The target is an HTH iclR-type domain-containing protein from Bacillota.

Target sequence: MRMQTLSASSIRYLITMHSLSGERGMRCVDIARALHVTKPSVYRMMEALSDKALVQKEKYGMVFLTENGRELAVRYSAYYEIIFRFLCREFALPPEDAGNAVFALLAGISDERIGSMCEIMRDMS

Starting nanobody, numbered sequentially along the chain: QVQLQESGGGLEQAGDSLRLSCAASGLTDSLLNMGWFRQAPGKEREFVAYINLMLGIIYYTNSVKGRFTISRDNAKNTVYLQMNSLKPEDTAVYYCARGKGLSLILREENVEYWGQGTQVTVSS

In silico complex, binder last:
Amino acid sequence: MRMQTLSASSIRYLITMHSLSGERGMRCVDIARALHVTKPSVYRMMEALSDKALVQKEKYGMVFLTENGRELAVRYSAYYEIIFRFLCREFALPPEDAGNAVFALLAGISDERIGSMCEIMRDMS
Amino acid sequence: QVQLQESGGGLEQAGDSLRLSCAASGLTDSLLNMGWFRQAPGKEREFVAYINLMLGIIYYTNSVKGRFTISRDNAKNTVYLQMNSLKPEDTAVYYCARGKGLSLILREENVEYWGQGTQVTVSS
């Protein structure tokens, strides 16, 4: 059974949290700073991701990715990088447009199909 | 394949400015994840500046904030480090680096390609 599709915002948070990851987790304030969003917005997303068992909340504003959250974040990070580079290389998209396009694509297409697309994109390099 | 070649190093006086260049060849993807490190005599190589356009970030080590600026010219496939208000402690070999992955912090283990280095010497 395929996992429910994550929103573009959720995927952006997972990639960002992976990029911030240390052994001791990360602070919600650091996530807010990295994404240029408010702390209340981060708290709401941590709750949503925790409900999906992708994040574990700790005291004092600390959070970390669960094993499942980390695996998903690693996979989406790899897809994000492959597609981002492809769009910039093949279509000369500005980086800001490329980022928005990648998140829309990751949220709109199944994980299996994204993987297939990424294989094709690698072969075209 | 991929080669990074720094240039623009030299001998400067304290307070002067210098611009380093890093010409990239074999890269086909718009210089999206690039940084600068430096190594002073007898010290470990240290992070200086980082730009990652995939994450939309630019970061500097504290000792160069407000004085150094990283930038890029995609048409020339070149990354720059503008160094203003140079100090003797800026004396080092400066290395251009291409990062890998989506880390917000550029560490040596996240560097995929290194340049050969260019010497900057600042006298008082």

Nothing here has been measured: every structure and every effect on binding is a model's prediction.

What happens when the binder's Asp29 goes to Arg, Leu32 to Met and Leu104 to Tyr? The variant is a far poorer predicted binder than the reference, the best design so far, which here is the starting one. In the reference, CDR1's Asp29 forms a salt bridge with target Arg85, Leu32 lies against target Phe84, Arg85 and Cys88, and CDR3's Leu104 touches target Ser19 and Leu20. The variant cannot be placed reliably. Facing one arginine with another is a plausible cause, though any of the mutations could contribute.

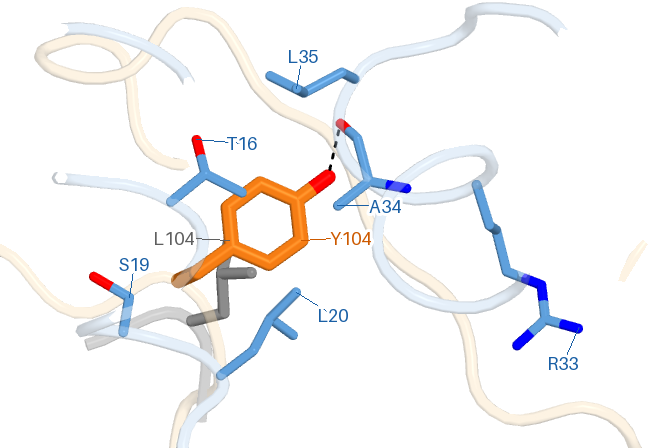
Leu104 to Tyr near target Ser19 and Leu20, with the old side chain gray, the new one orange and target residues blue. Only one of the repeated predictions is pictured each time, with dashes for its possible hydrogen bonds; the discussion ignores those that don't recur across predictions.

How does the binder fare with Asp29 to Glu and Tyr59 to Phe? The pair is predicted to destabilize the complex severely, leaving its arrangement uncertain. Glutamate keeps the charge that pairs with target Arg85, but its extra length may spoil the geometry. Tyr59, in CDR2, has no lasting target contact at this stage, so the contacts cannot say what its hydroxyl is worth.

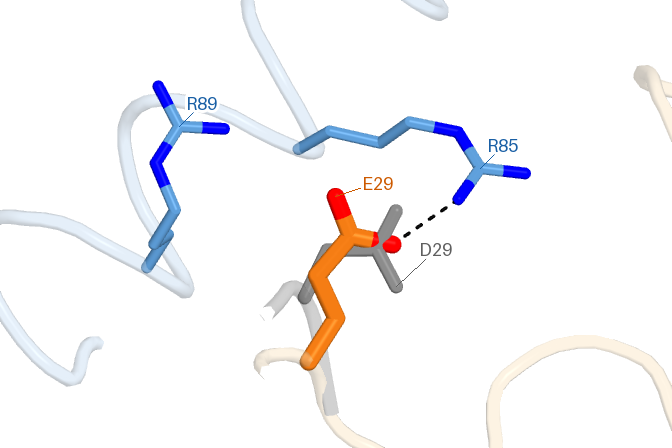
Asp29 to Glu beside target Arg85 and Arg89.

What about Leu102 to Gly with Ser103 to Thr, both in CDR3? These mutations are expected to hurt badly. Leu102 rests on the target's helical Ser77 and Tyr80, while Ser103 only grazes target Ser19. No dependable binding mode emerges, perhaps because glycine removes a hydrophobic side chain and loosens the loop.

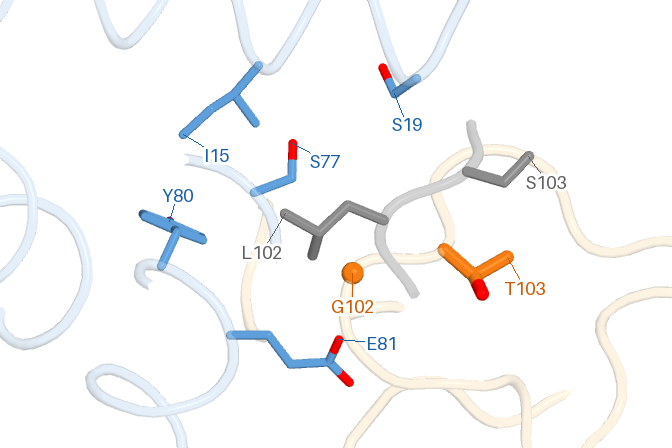
Leu102 to Gly and Ser103 to Thr, overlaid on the reference pose near target Ser19, Ser77 and Tyr80.

Suppose CDR2 takes Leu53 to Asn and Leu55 to Ile? The result is a much poorer predicted binder, with no settled position on the target. Leu53 covers target Pro95, a nonpolar surface that an amide probably suits less well. Leu55 merely brushes target Ser19, and the effect of changing its branching cannot be separated out.

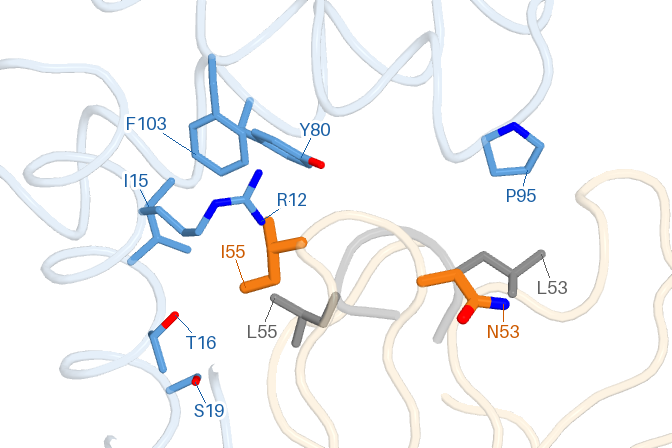
Leu53 to Asn and Leu55 to Ile, with target Ser19, Tyr80 and Pro95.

What comes of Leu32 to His, Leu55 to Arg and Leu104 to Phe? Together they are predicted to destabilize the complex greatly, and its structure is left in doubt. Histidine brings polarity to the contact with target Phe84 and Cys88, and arginine adds a charge near target Ser19. Phenylalanine, like tyrosine earlier, may be too bulky where the binder's backbone hydrogen-bonds to that of Ser19.

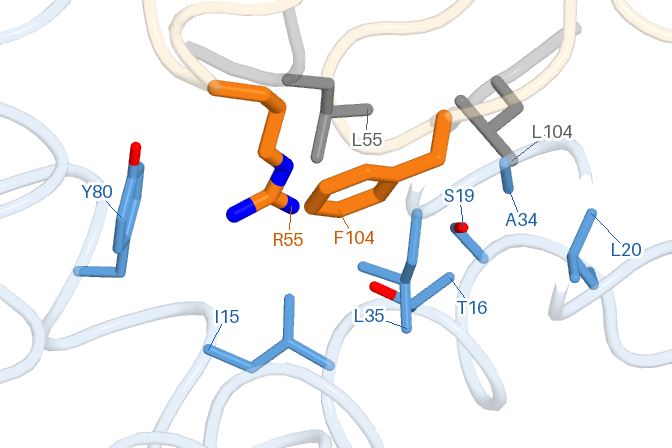
Leu104 to Phe and Leu55 to Arg near target Ile15, Ser19 and Leu20.

What is the effect of Lys100 to Arg and Ile105 to Asn in CDR3? Predicted binding is essentially unchanged, and the reference stays. Neither original residue holds a regular target contact. Arg100 only skims target Glu81 and Asn105 stays clear, which may explain the tolerance. Elsewhere, binder Thr28 loses touch with target Arg89.

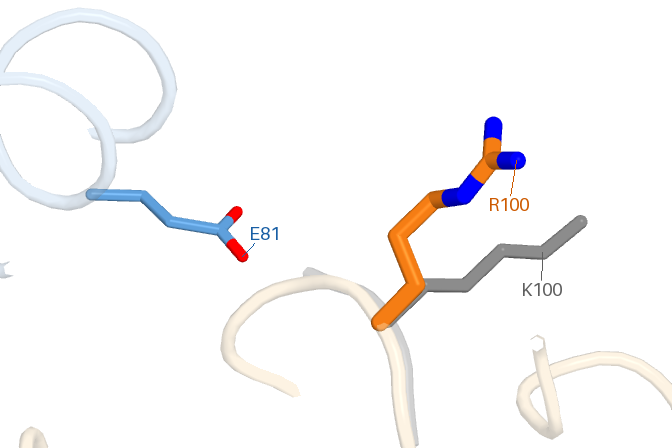
Lys100 to Arg beside target Glu81.

And Asn33 to Gln with Leu102 to Met? This variant is a better predicted binder and becomes the reference. In CDR1, Asn33 hardly reaches target Arg85, whereas the longer glutamine hydrogen-bonds to it. Met102 keeps leucine's contacts with target Ser77 and Tyr80 and extends to Glu81. Added reach at either position could account for the gain.

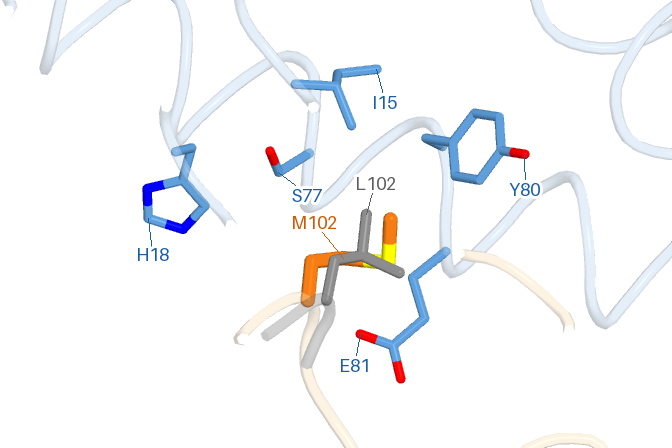
Leu102 to Met among target Ser77, Tyr80 and Glu81.

Where do Leu32 to Ala and Ser103 to Pro lead? They are expected to hurt considerably. Alanine still meets target Phe84 but gives up Arg85 and Cys88, while Pro103, like serine, only grazes target Ser19. Binder Met54 trades its contact with Arg85 for closer packing with target Tyr80, and Met102 leaves target Glu81. A new salt bridge from binder Glu112 to Arg85 apparently cannot make up for the lost packing or a stiffer CDR3.

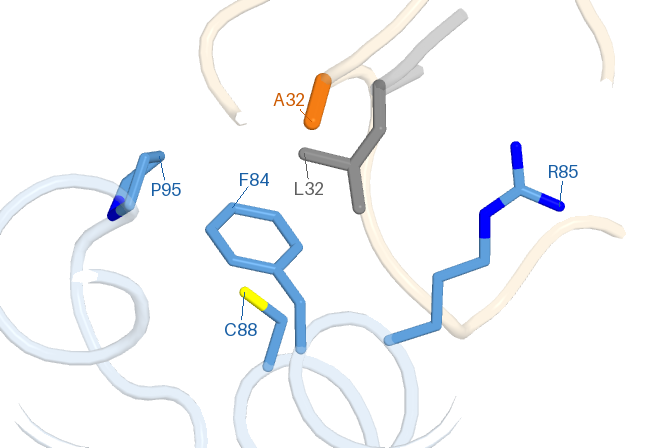
Leu32 to Ala near target Phe84, Arg85 and Cys88.

What if Leu55 goes to Tyr and Leu104 to Glu? The complex is predicted to be strongly destabilized, and no trustworthy placement is found. In the reference, Leu55 sits against target Ser19 and Leu104 shares a backbone hydrogen bond with it. A large ring and a negative charge may each be hard to fit beside that helix.

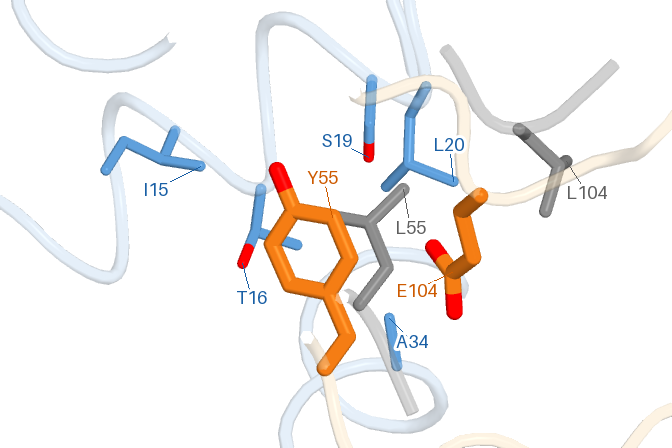
Leu55 to Tyr and Leu104 to Glu near target Thr16, Ser19 and Leu20.

How do Ser30 to Arg, Leu32 to Tyr and Leu55 to Phe compare? They give a far poorer predicted binder whose orientation is unresolved. CDR1's Ser30 has no persistent target contact, but arginine there adds positive charge near target Arg85 and Arg89. The rings replace leucines lying against target Phe84 and Ser19, respectively, and may crowd those sites.

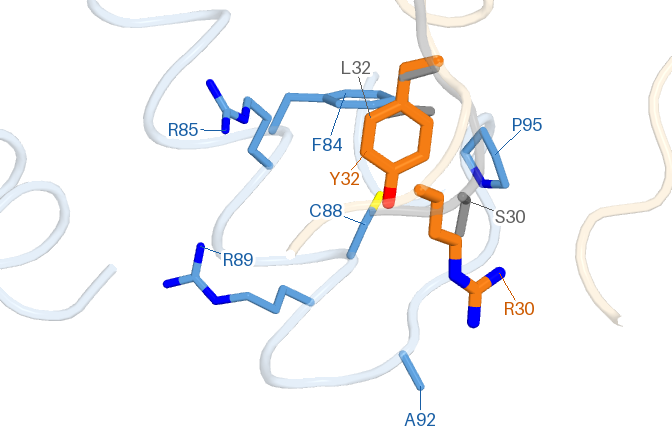
Leu32 to Tyr and Ser30 to Arg near target Phe84, Arg85, Cys88 and Arg89.

What follows from Met54 to Phe and Gly99 to Ala? The combination is expected to hurt a great deal, and the model cannot place it with confidence. CDR2's Met54 nestles against target Glu81, Phe84 and Arg85 and makes a backbone hydrogen bond with Tyr80. The backbone of CDR3's Gly99 bonds to Arg85, possibly in a conformation that alanine resists. The ring's own effect is not isolated.

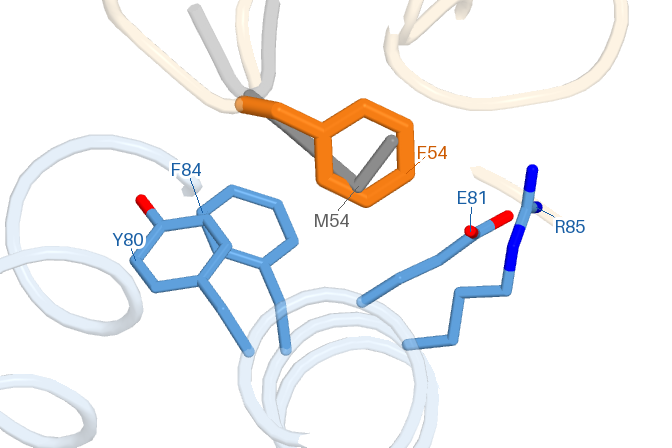
Met54 to Phe among target Tyr80, Glu81, Phe84 and Arg85.

What about Asp29 to Gln, Met54 to Trp and Met102 to Glu? This set is predicted to destabilize the complex sharply, with no clear binding mode. Glutamine cannot keep the salt bridge to target Arg85, and tryptophan may overfill the site by target Phe84. Glutamate puts a negative charge where methionine touches the target's acidic Glu81.

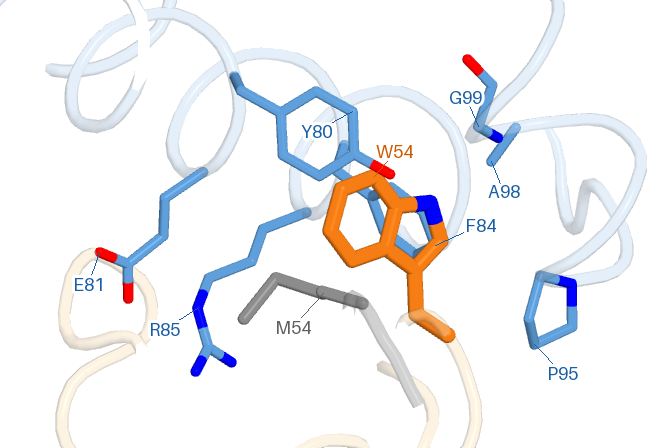
Met54 to Trp, overlaid on the reference pose near target Tyr80, Glu81, Phe84 and Arg85.

How does CDR3 respond to Leu104 to Asn and Ile105 to Val? The pair is expected to help, and both mutations join the reference. Asn104 preserves the backbone hydrogen bond with target Ser19 and also nestles against that residue, so a compact, neutral side chain seems to fit. Val105, like isoleucine, makes no sustained contact. Binder Gln33 loses its bond to target Arg85, and the contacts only partly explain the gain.

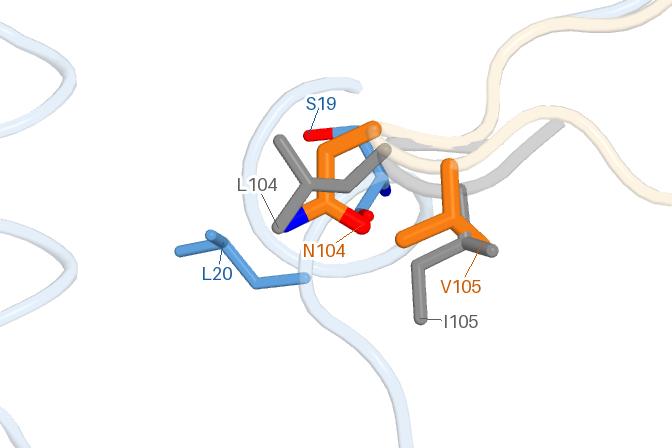
Leu104 to Asn and Ile105 to Val beside target Ser19 and Leu20.

What do Met54 to Tyr, Gly101 to Ser and Val111 to Tyr do? They make a better predicted binder, and all are carried forward. Tyr54 keeps methionine's contacts and adds packing with target Tyr80. In CDR3, Ser101 only brushes target Glu81, giving up glycine's backbone bond, and Tyr111, like valine, stays off the target.

The binder also shifts. Its Leu55 now meets target Ile15, Tyr80 and Phe103, while its Thr28, Asp29 and Leu32 lose packing with target Arg89, Arg85 and Cys88, respectively. The new seating may supply the gain. Since Phe and Trp at 54 appeared in much poorer variants, an aromatic ring there is no guarantee.

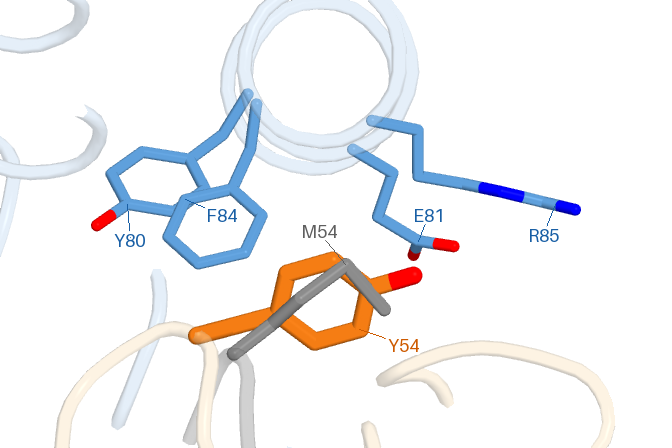
Met54 to Tyr among target Tyr80, Glu81, Phe84 and Arg85.

What happens with Leu55 to Lys and Tyr59 to Phe? A much poorer predicted binder results, with no reliable fit to the target. Leu55 now occupies a hydrophobic patch of target Ile15, Tyr80 and Phe103, and its backbone bonds to target Arg12, so a positive charge is probably unwelcome. Tyr59 now leans on target Leu20, and losing its hydroxyl may also matter.

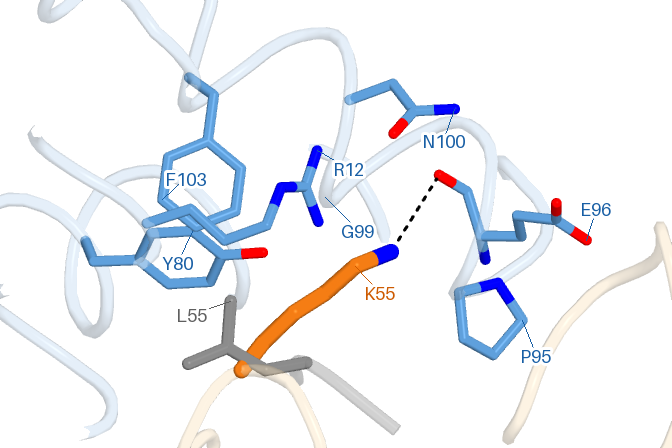
Leu55 to Lys near target Arg12, Tyr80 and Phe103.

And if Tyr59 goes to Val and Met102 to Glu? These mutations are expected to hurt heavily, leaving the binder's position uncertain. Valine may be too short to reach target Leu20. Met102 lies against target Ile15, Tyr80 and Glu81, with backbone bonds to Ser19 and Glu81, so glutamate would plausibly face both burial and repulsion.

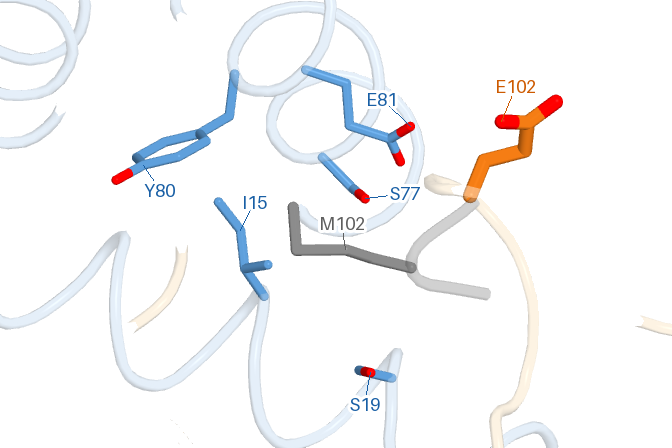
Met102 to Glu, overlaid on the reference pose near target Ile15, Tyr80 and Glu81.

The best design overall carries Asn33 to Gln, Met54 to Tyr, Gly101 to Ser, Leu102 to Met, Leu104 to Asn, Ile105 to Val and Val111 to Tyr. It is a far better predicted binder than the starting nanobody, and its interface is modelled with confidence.

Its sequence: QVQLQESGGGLEQAGDSLRLSCAASGLTDSLLQMGWFRQAPGKEREFVAYINLYLGIIYYTNSVKGRFTISRDNAKNTVYLQMNSLKPEDTAVYYCARGKSMSNVLREENYEYWGQGTQVTVSS

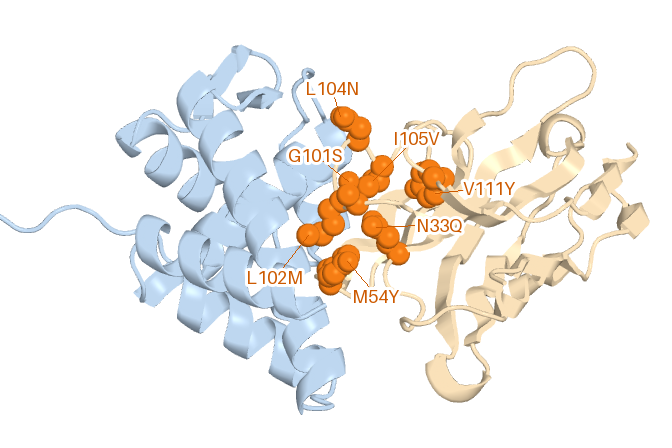
The whole final complex, with the target pale blue, the binder pale orange and the side chains that differ from the start as orange spheres.

So what does this target want from a binder? The predictions favor uncharged, largely hydrophobic side chains across its helices: Tyr54 against target Tyr80 and Phe84, Leu55 against Ile15 and Phe103, Met102 against Ile15 and Tyr80, Leu32 against Phe84, and Leu53 over Pro95. Binder Ile57, Tyr59 and Leu106 cover target Leu20.

They also favor well-placed polar anchors. Binder Asp29 pairs with target Arg85, and framework Lys65 with target Asp30, despite the nearby Arg27 and Arg33. In CDR3, Ser103 hydrogen-bonds to target His18, while the backbones of the compact Asn104 and Val105 bond to Ser19.

The predictions discourage removing the side chain at binder position 102, placing charge at 55, 102 or 104, adding rings at 104, and replacing Asp29, Leu32, Leu55 or Tyr59. Every variant combines mutations, so these preferences are inferences from patterns, and none is established for a single position alone.